The starting design was a 94-residue minibinder that laid its β-sheet and adjoining loops against the N-terminal region of a pyridoxamine 5'-phosphate oxidase N-terminal domain-containing protein from Rhodococcus. All structures and outcomes described here were computed, and none was measured.

Target sequence: MTITGTGLDTLLVDRPKEYCERVHHRLVTEQVVWFTTVNSRGVAAPNPVWFYWDGARIVVAHDNRAHRLAHLRRNSGIVLHFDCGSHGRDIVVMEGKAELATTPDIGPDAGYLEKYRRPIDEMFGGVESFLQSHRALTFIEPTRLRGW

Starting binder sequence: MLSIEERKKLAEKLVEELKKEYEDVEVKELPDYVIVKFKHKGKEWAVVFNLAKGYVLAGRYKDKKYHNIGSLDGIEKIEIKDGKPRIIKKKLKR

Binder I35, Y33, Y61 and Y66 gathered around the hydrophobic target residues L12 and V13, while binder K28 hydrogen-bonded to the target backbone at L12, V13 and R15. Binder L30, P31 and D32 followed the target helix bearing C20, E21 and H24. Target D9 formed hydrogen bonds with binder N50 and Y55, and target D14 lay against binder Y61 and K64.

## Trial 1: L30F/Y61E

The L30F/Y61E pair made the design far less likely to bind, by the model. Binder L30, on strand 1, had rested against target C20 and E21, and the loop residue Y61 against target V13 and D14. The variant could not be placed reliably. A glutamate might have repelled D14, or a phenyl ring crowded the helix, but the effects were not separated. The starting design remained the baseline.

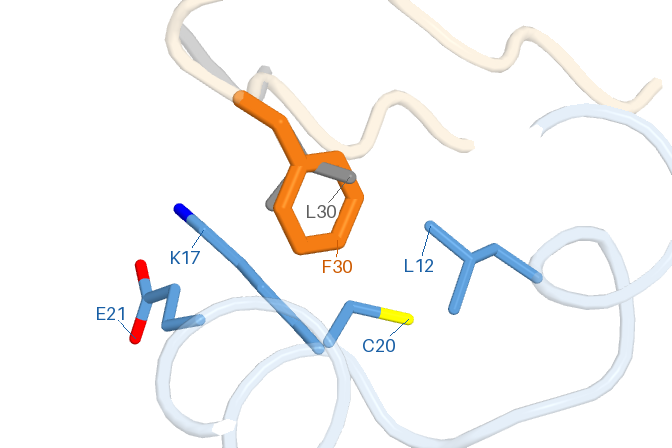
L30F overlaid on the earlier pose, with the old side chain gray, the new one orange and target L12, K17, C20 and E21 blue. The close-ups each come from a single predicted structure, whose polar contacts are dashed; the text follows the consensus of the predictions, so the two can differ.

## Trial 2: D32L

With D32L, the model judged binding more likely. In this binder loop, aspartate had hydrogen-bonded to target H24 and W53, whereas leucine lay against both rings, suggesting that a nonpolar neighbor suited them better. Binder Y33 gained contact with target W53, and both Y33 and N50 formed hydrogen bonds to the backbone of target G55. Binder A52 and K53 lost their respective contacts with target G55 and A56. D32L entered the baseline.

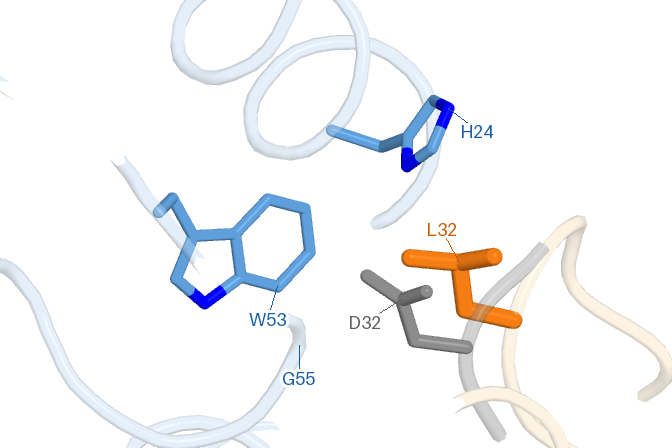
D32L with target H24, W53 and G55.

## Trial 3: K53R

K53R sharply lowered the predicted likelihood of binding. In the baseline, this binder loop lysine formed a salt bridge with target D54; with arginine, the model found no dependable arrangement of the complex. Because the charge was preserved, the bulkier guanidinium group may have fitted poorly, although the contacts did not explain so large a loss. Lysine was retained.

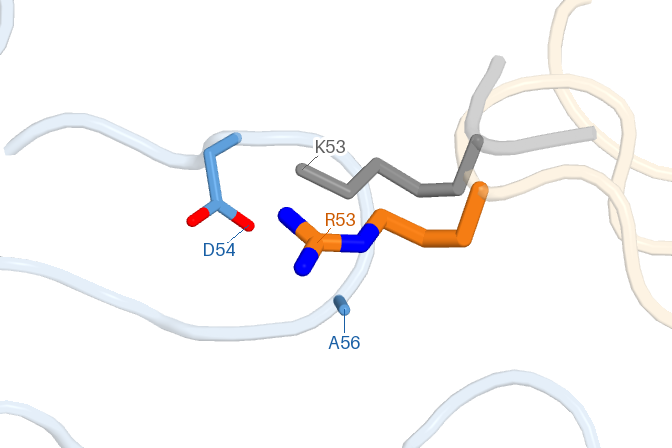
K53R with target D54 and A56.

## Trial 4: Y55T

The Y55T variant was much less likely to bind, according to the model. Binder Y55 had extended from strand 4 to hydrogen-bond with target D9, and the variant's position on the target was uncertain. Threonine also carries a hydroxyl, but it probably could neither reach as far nor fill the space left by the ring. The substitution was discarded.

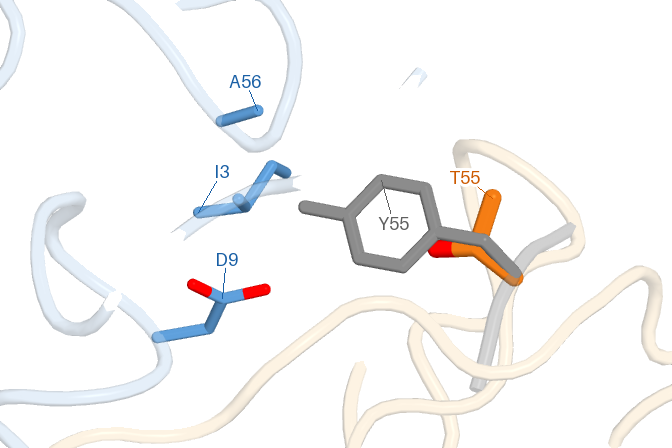
Y55T overlaid on the earlier pose, with target I3, D9 and A56.

## Trial 5: K28R/N68L

Binding became far less likely in the model after K28R/N68L. Binder K28, on strand 1, had hydrogen-bonded to the backbone of target L12, V13 and R15 and leaned on K17, while binder N68, on strand 5, only grazed target M1 and I3. No reliable complex emerged. A lysine ammonium group suits the carbonyls exposed where a helix ends, which made K28R the more plausible cause, though it was not tested alone. Neither change was kept.

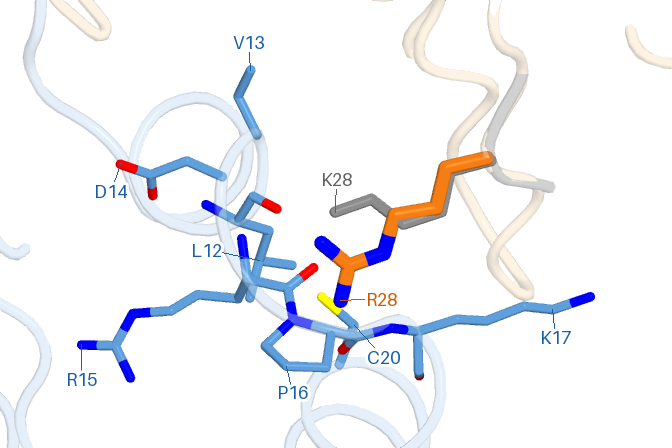
K28R overlaid on the earlier pose, with target L12 through K17 and C20.

## Trial 6: Y61R/K89P

Y61R/K89P raised the modelled likelihood of binding. Binder Y61 had rested against target V13 and D14, and arginine instead formed a salt bridge with D14. Binder K37 gained contact with target V13, while a backbone hydrogen bond between binder Y66 and target G5 disappeared. Binder position 89, on strand 7, made no lasting target contact as either residue. Charge pairing was therefore the likelier explanation, although an effect of proline on the fold could not be excluded. Both substitutions joined D32L in the baseline.

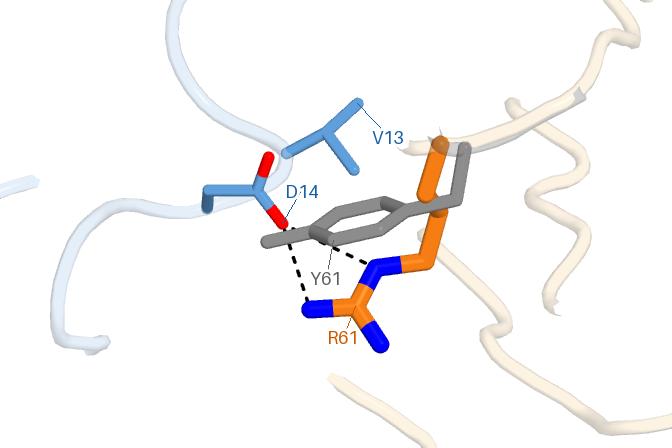
Y61R with target V13 and D14.

## Trial 7: E17L

E17L left the design about as likely to bind as the baseline, by the model. This position lay in the binder's first helix, and neither glutamate nor leucine engaged the target consistently. The exchange of a charge for a hydrophobic group apparently offered the interface nothing, and it was not carried forward.

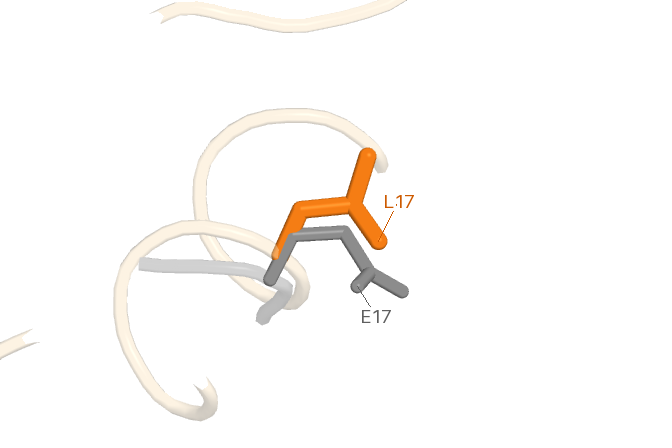
E17L, with no target residue near enough to be drawn.

## Trial 8: E29K/P31G

The model rated E29K/P31G far less likely to bind. Binder E29, on strand 1, had only brushed target K17, and the loop residue P31 had sat against target H24. The variant could not be positioned with confidence. Glycine may have loosened the loop while removing the ring that met H24, and lysine may have been repelled by K17. Either could have contributed, and the baseline stood.

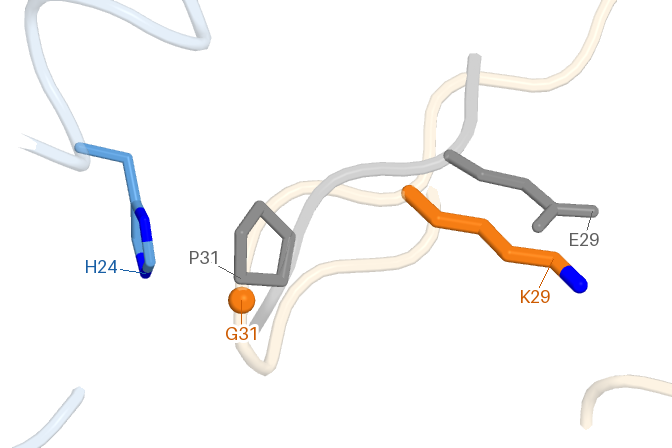
E29K/P31G with target H24.

## Trial 9: K28D/Y66D

K28D/Y66D caused a large fall in the computed likelihood of binding. Binder K28 had made its hydrogen bonds to the target backbone while lying along target K17 and C20, and the binder loop residue Y66 had covered target T10 and V13. No trustworthy pose was obtained. Aspartate could presumably replace neither the lysine's hydrogen bond donor nor the tyrosine's broad surface, and it added negative charge near an already acidic stretch. The pair was rejected.

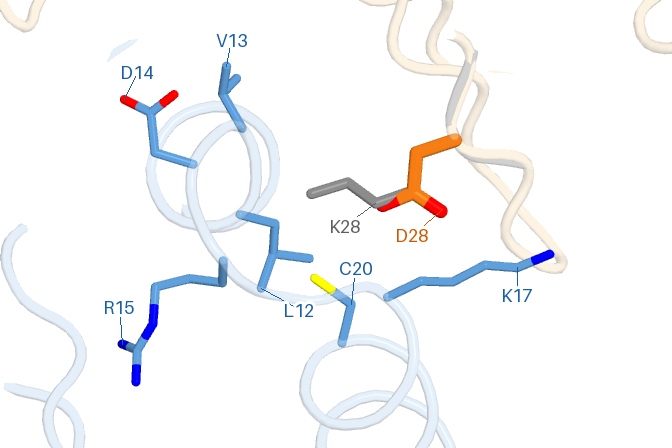
K28D overlaid on the earlier pose, with target L12 through R15, K17 and C20.

## Trial 10: L32F/I35E

After L32F/I35E, binding was predicted to be much less likely. Binder L32 had touched target H24, and I35, on strand 2, had nestled against target L12 and V13. The new contacts could not be established. Burying a carboxylate against those aliphatic side chains would probably have been costly, although phenylalanine might also have been too large for its site. The baseline was unchanged.

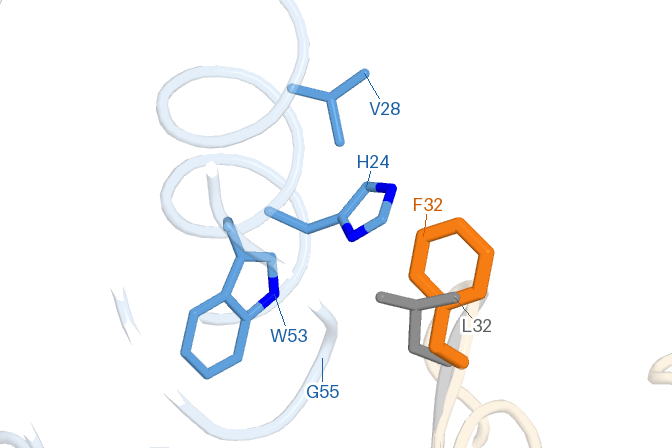
L32F overlaid on the earlier pose, with target H24, V28, W53 and G55.

## Trial 11: L57V

L57V made little difference to the predicted likelihood of binding. On binder strand 4, leucine had made only glancing contact with target D9 and T10, whereas valine settled against target T6 and T10. Valine generally suits a β-strand, but the altered packing brought no evident advantage, and leucine stayed.

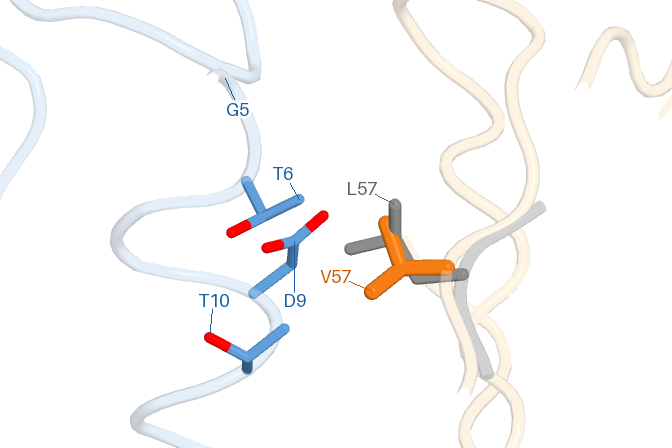
L57V with target G5, T6, D9 and T10.

## Trial 12: K28E/Y66N

The K28E/Y66N design was far less likely to bind, by the model. No convincing placement replaced the baseline arrangement, in which binder K28 held the backbone of target L12, V13 and R15 and binder Y66 covered target T10 and V13. Glutamate could not donate those hydrogen bonds, and asparagine, though neutral, offered little nonpolar surface. The loss could have arisen at either site, and both substitutions were dropped.

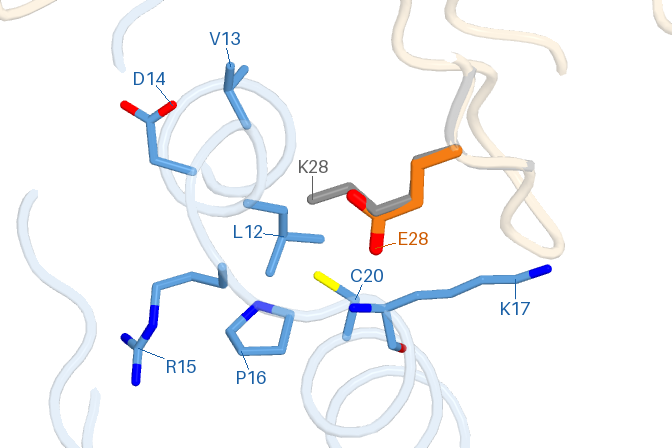
K28E overlaid on the earlier pose, with target L12 through K17 and C20.

## Trial 13: K28L/Y66D

With K28L/Y66D, the modelled likelihood of binding fell steeply. Binder L28 preserved the lysine's contacts with target K17 and C20 but lost the hydrogen bonds to the target backbone. Binder D66 still met target T10 but no longer reached V13. Elsewhere, binder L30 gained contact with target E21 and H24, and the backbone of binder L32 hydrogen-bonded to H24. These gains apparently could not offset the losses, and the pair was not adopted.

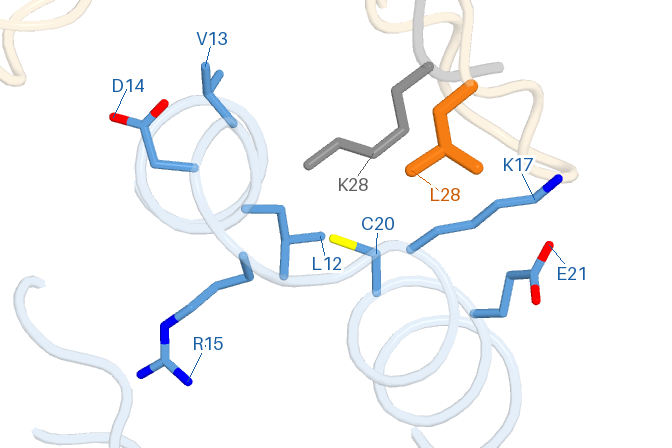
K28L with target L12 through R15, K17, C20 and E21.

## Trial 14: L30V/I35L

L30V/I35L left the binder much less likely to bind in the model's estimate. Binder L30 had contacted target C20, and binder I35 target L12 and V13; the variant had no well-defined pose. Both substitutions preserved hydrophobicity, so shape probably mattered, through either the shorter reach of valine or the shifted branch of leucine. The baseline kept both original residues.

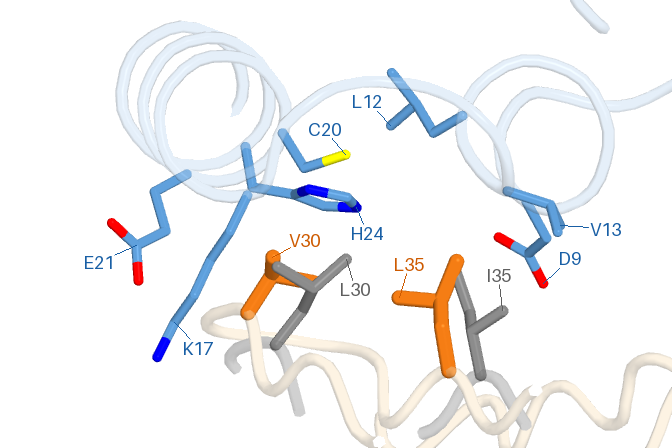
L30V/I35L with target D9, L12, V13, K17, C20, E21 and H24.

## Trial 15: Y33A/N68M

The model found Y33A/N68M more likely to bind. On binder strand 2, alanine kept the tyrosine's contact with target D9 but gave up L12 and the hydrogen bond to the G55 backbone. Binder M68, like the asparagine, only skimmed target I3. Binder L30 gained contact with target E21 and H24, and binder L32 exchanged its packing against H24 for a hydrogen bond from its own backbone. Binder V48 and N50 lost their interactions with target D9.

Removing the large ring may have let the binder settle differently against the target helix, but the contacts did not clearly explain the gain, and neither substitution was isolated. Both entered the baseline.

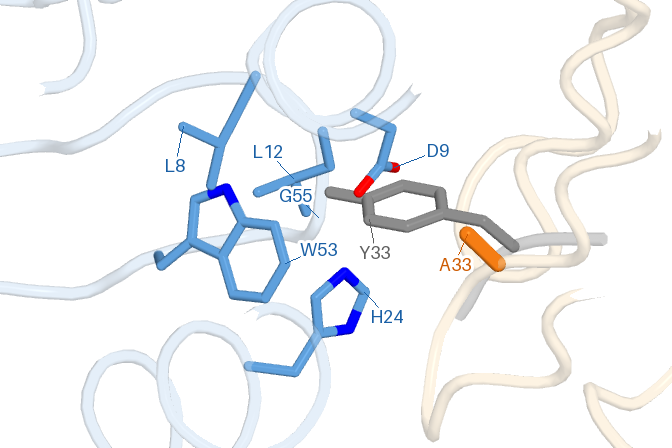
Y33A with target L8, D9, L12, H24, W53 and G55.

## Trial 16: K28R/R61V

K28R/R61V greatly reduced the predicted likelihood of binding. Binder R28 reproduced the lysine's hydrogen bonds to the target backbone and its contacts with target K17 and C20. Binder V61 still touched target V13 but lost the salt bridge to D14. That was the visible cost, yet K28R had also been part of the unfavorable pair in trial 5, so a penalty from arginine remained possible. Neither change was retained.

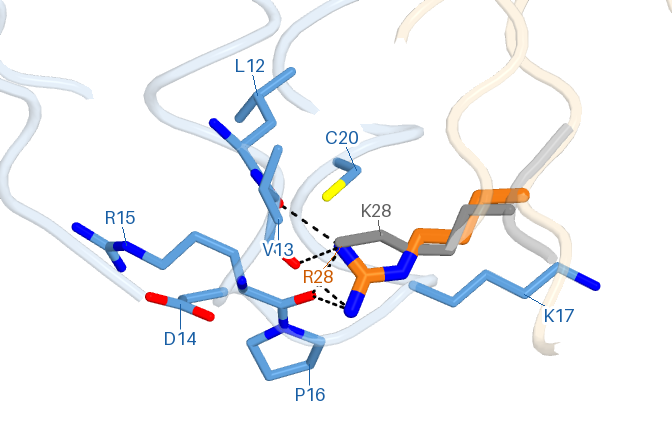
K28R with target L12 through K17 and C20.

## The final design and the target's preferences

The best design came from trial 15 and carried D32L/Y33A/Y61R/N68M/K89P. By the model, it was far more likely to bind than the starting design, and its interface was predicted with confidence.

Final binder sequence: MLSIEERKKLAEKLVEELKKEYEDVEVKELPLAVIVKFKHKGKEWAVVFNLAKGYVLAGRRKDKKYHMIGSLDGIEKIEIKDGKPRIIPKKLKR

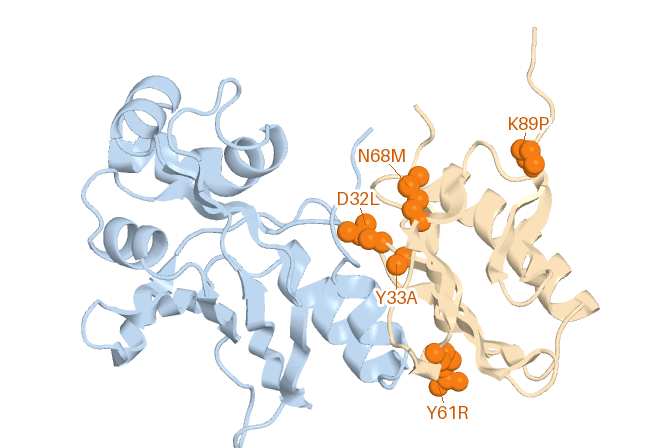
The final complex, with the target pale blue, the binder pale orange and the side chains that differ from the start as orange spheres.

The predictions favored a closely fitted nonpolar surface over target L12 and V13, supplied by binder I35 and the aromatic Y66, with L30 and P31 continuing along the helix from target C20 to H24. Beside this surface, they favored lysine at binder position 28, donating hydrogen bonds to the target backbone. Every variant that altered one of these positions fared far worse, although each carried two substitutions, so the individual requirements remained inferences.

Around that center, single substitutions supported leucine over aspartate at binder position 32 near target H24 and W53, lysine over arginine at 53 opposite target D54, and tyrosine over threonine at 55. Paired substitutions suggested arginine at 61, which joined binder K64 in salt bridges to target D14, and showed that a small residue was acceptable at 33. The predictions disfavored designs that brought acidic side chains to the target's L12 to R15 segment or gave up the hydrogen bonds to its backbone, and even conservative exchanges were risky where the binder already made close contact.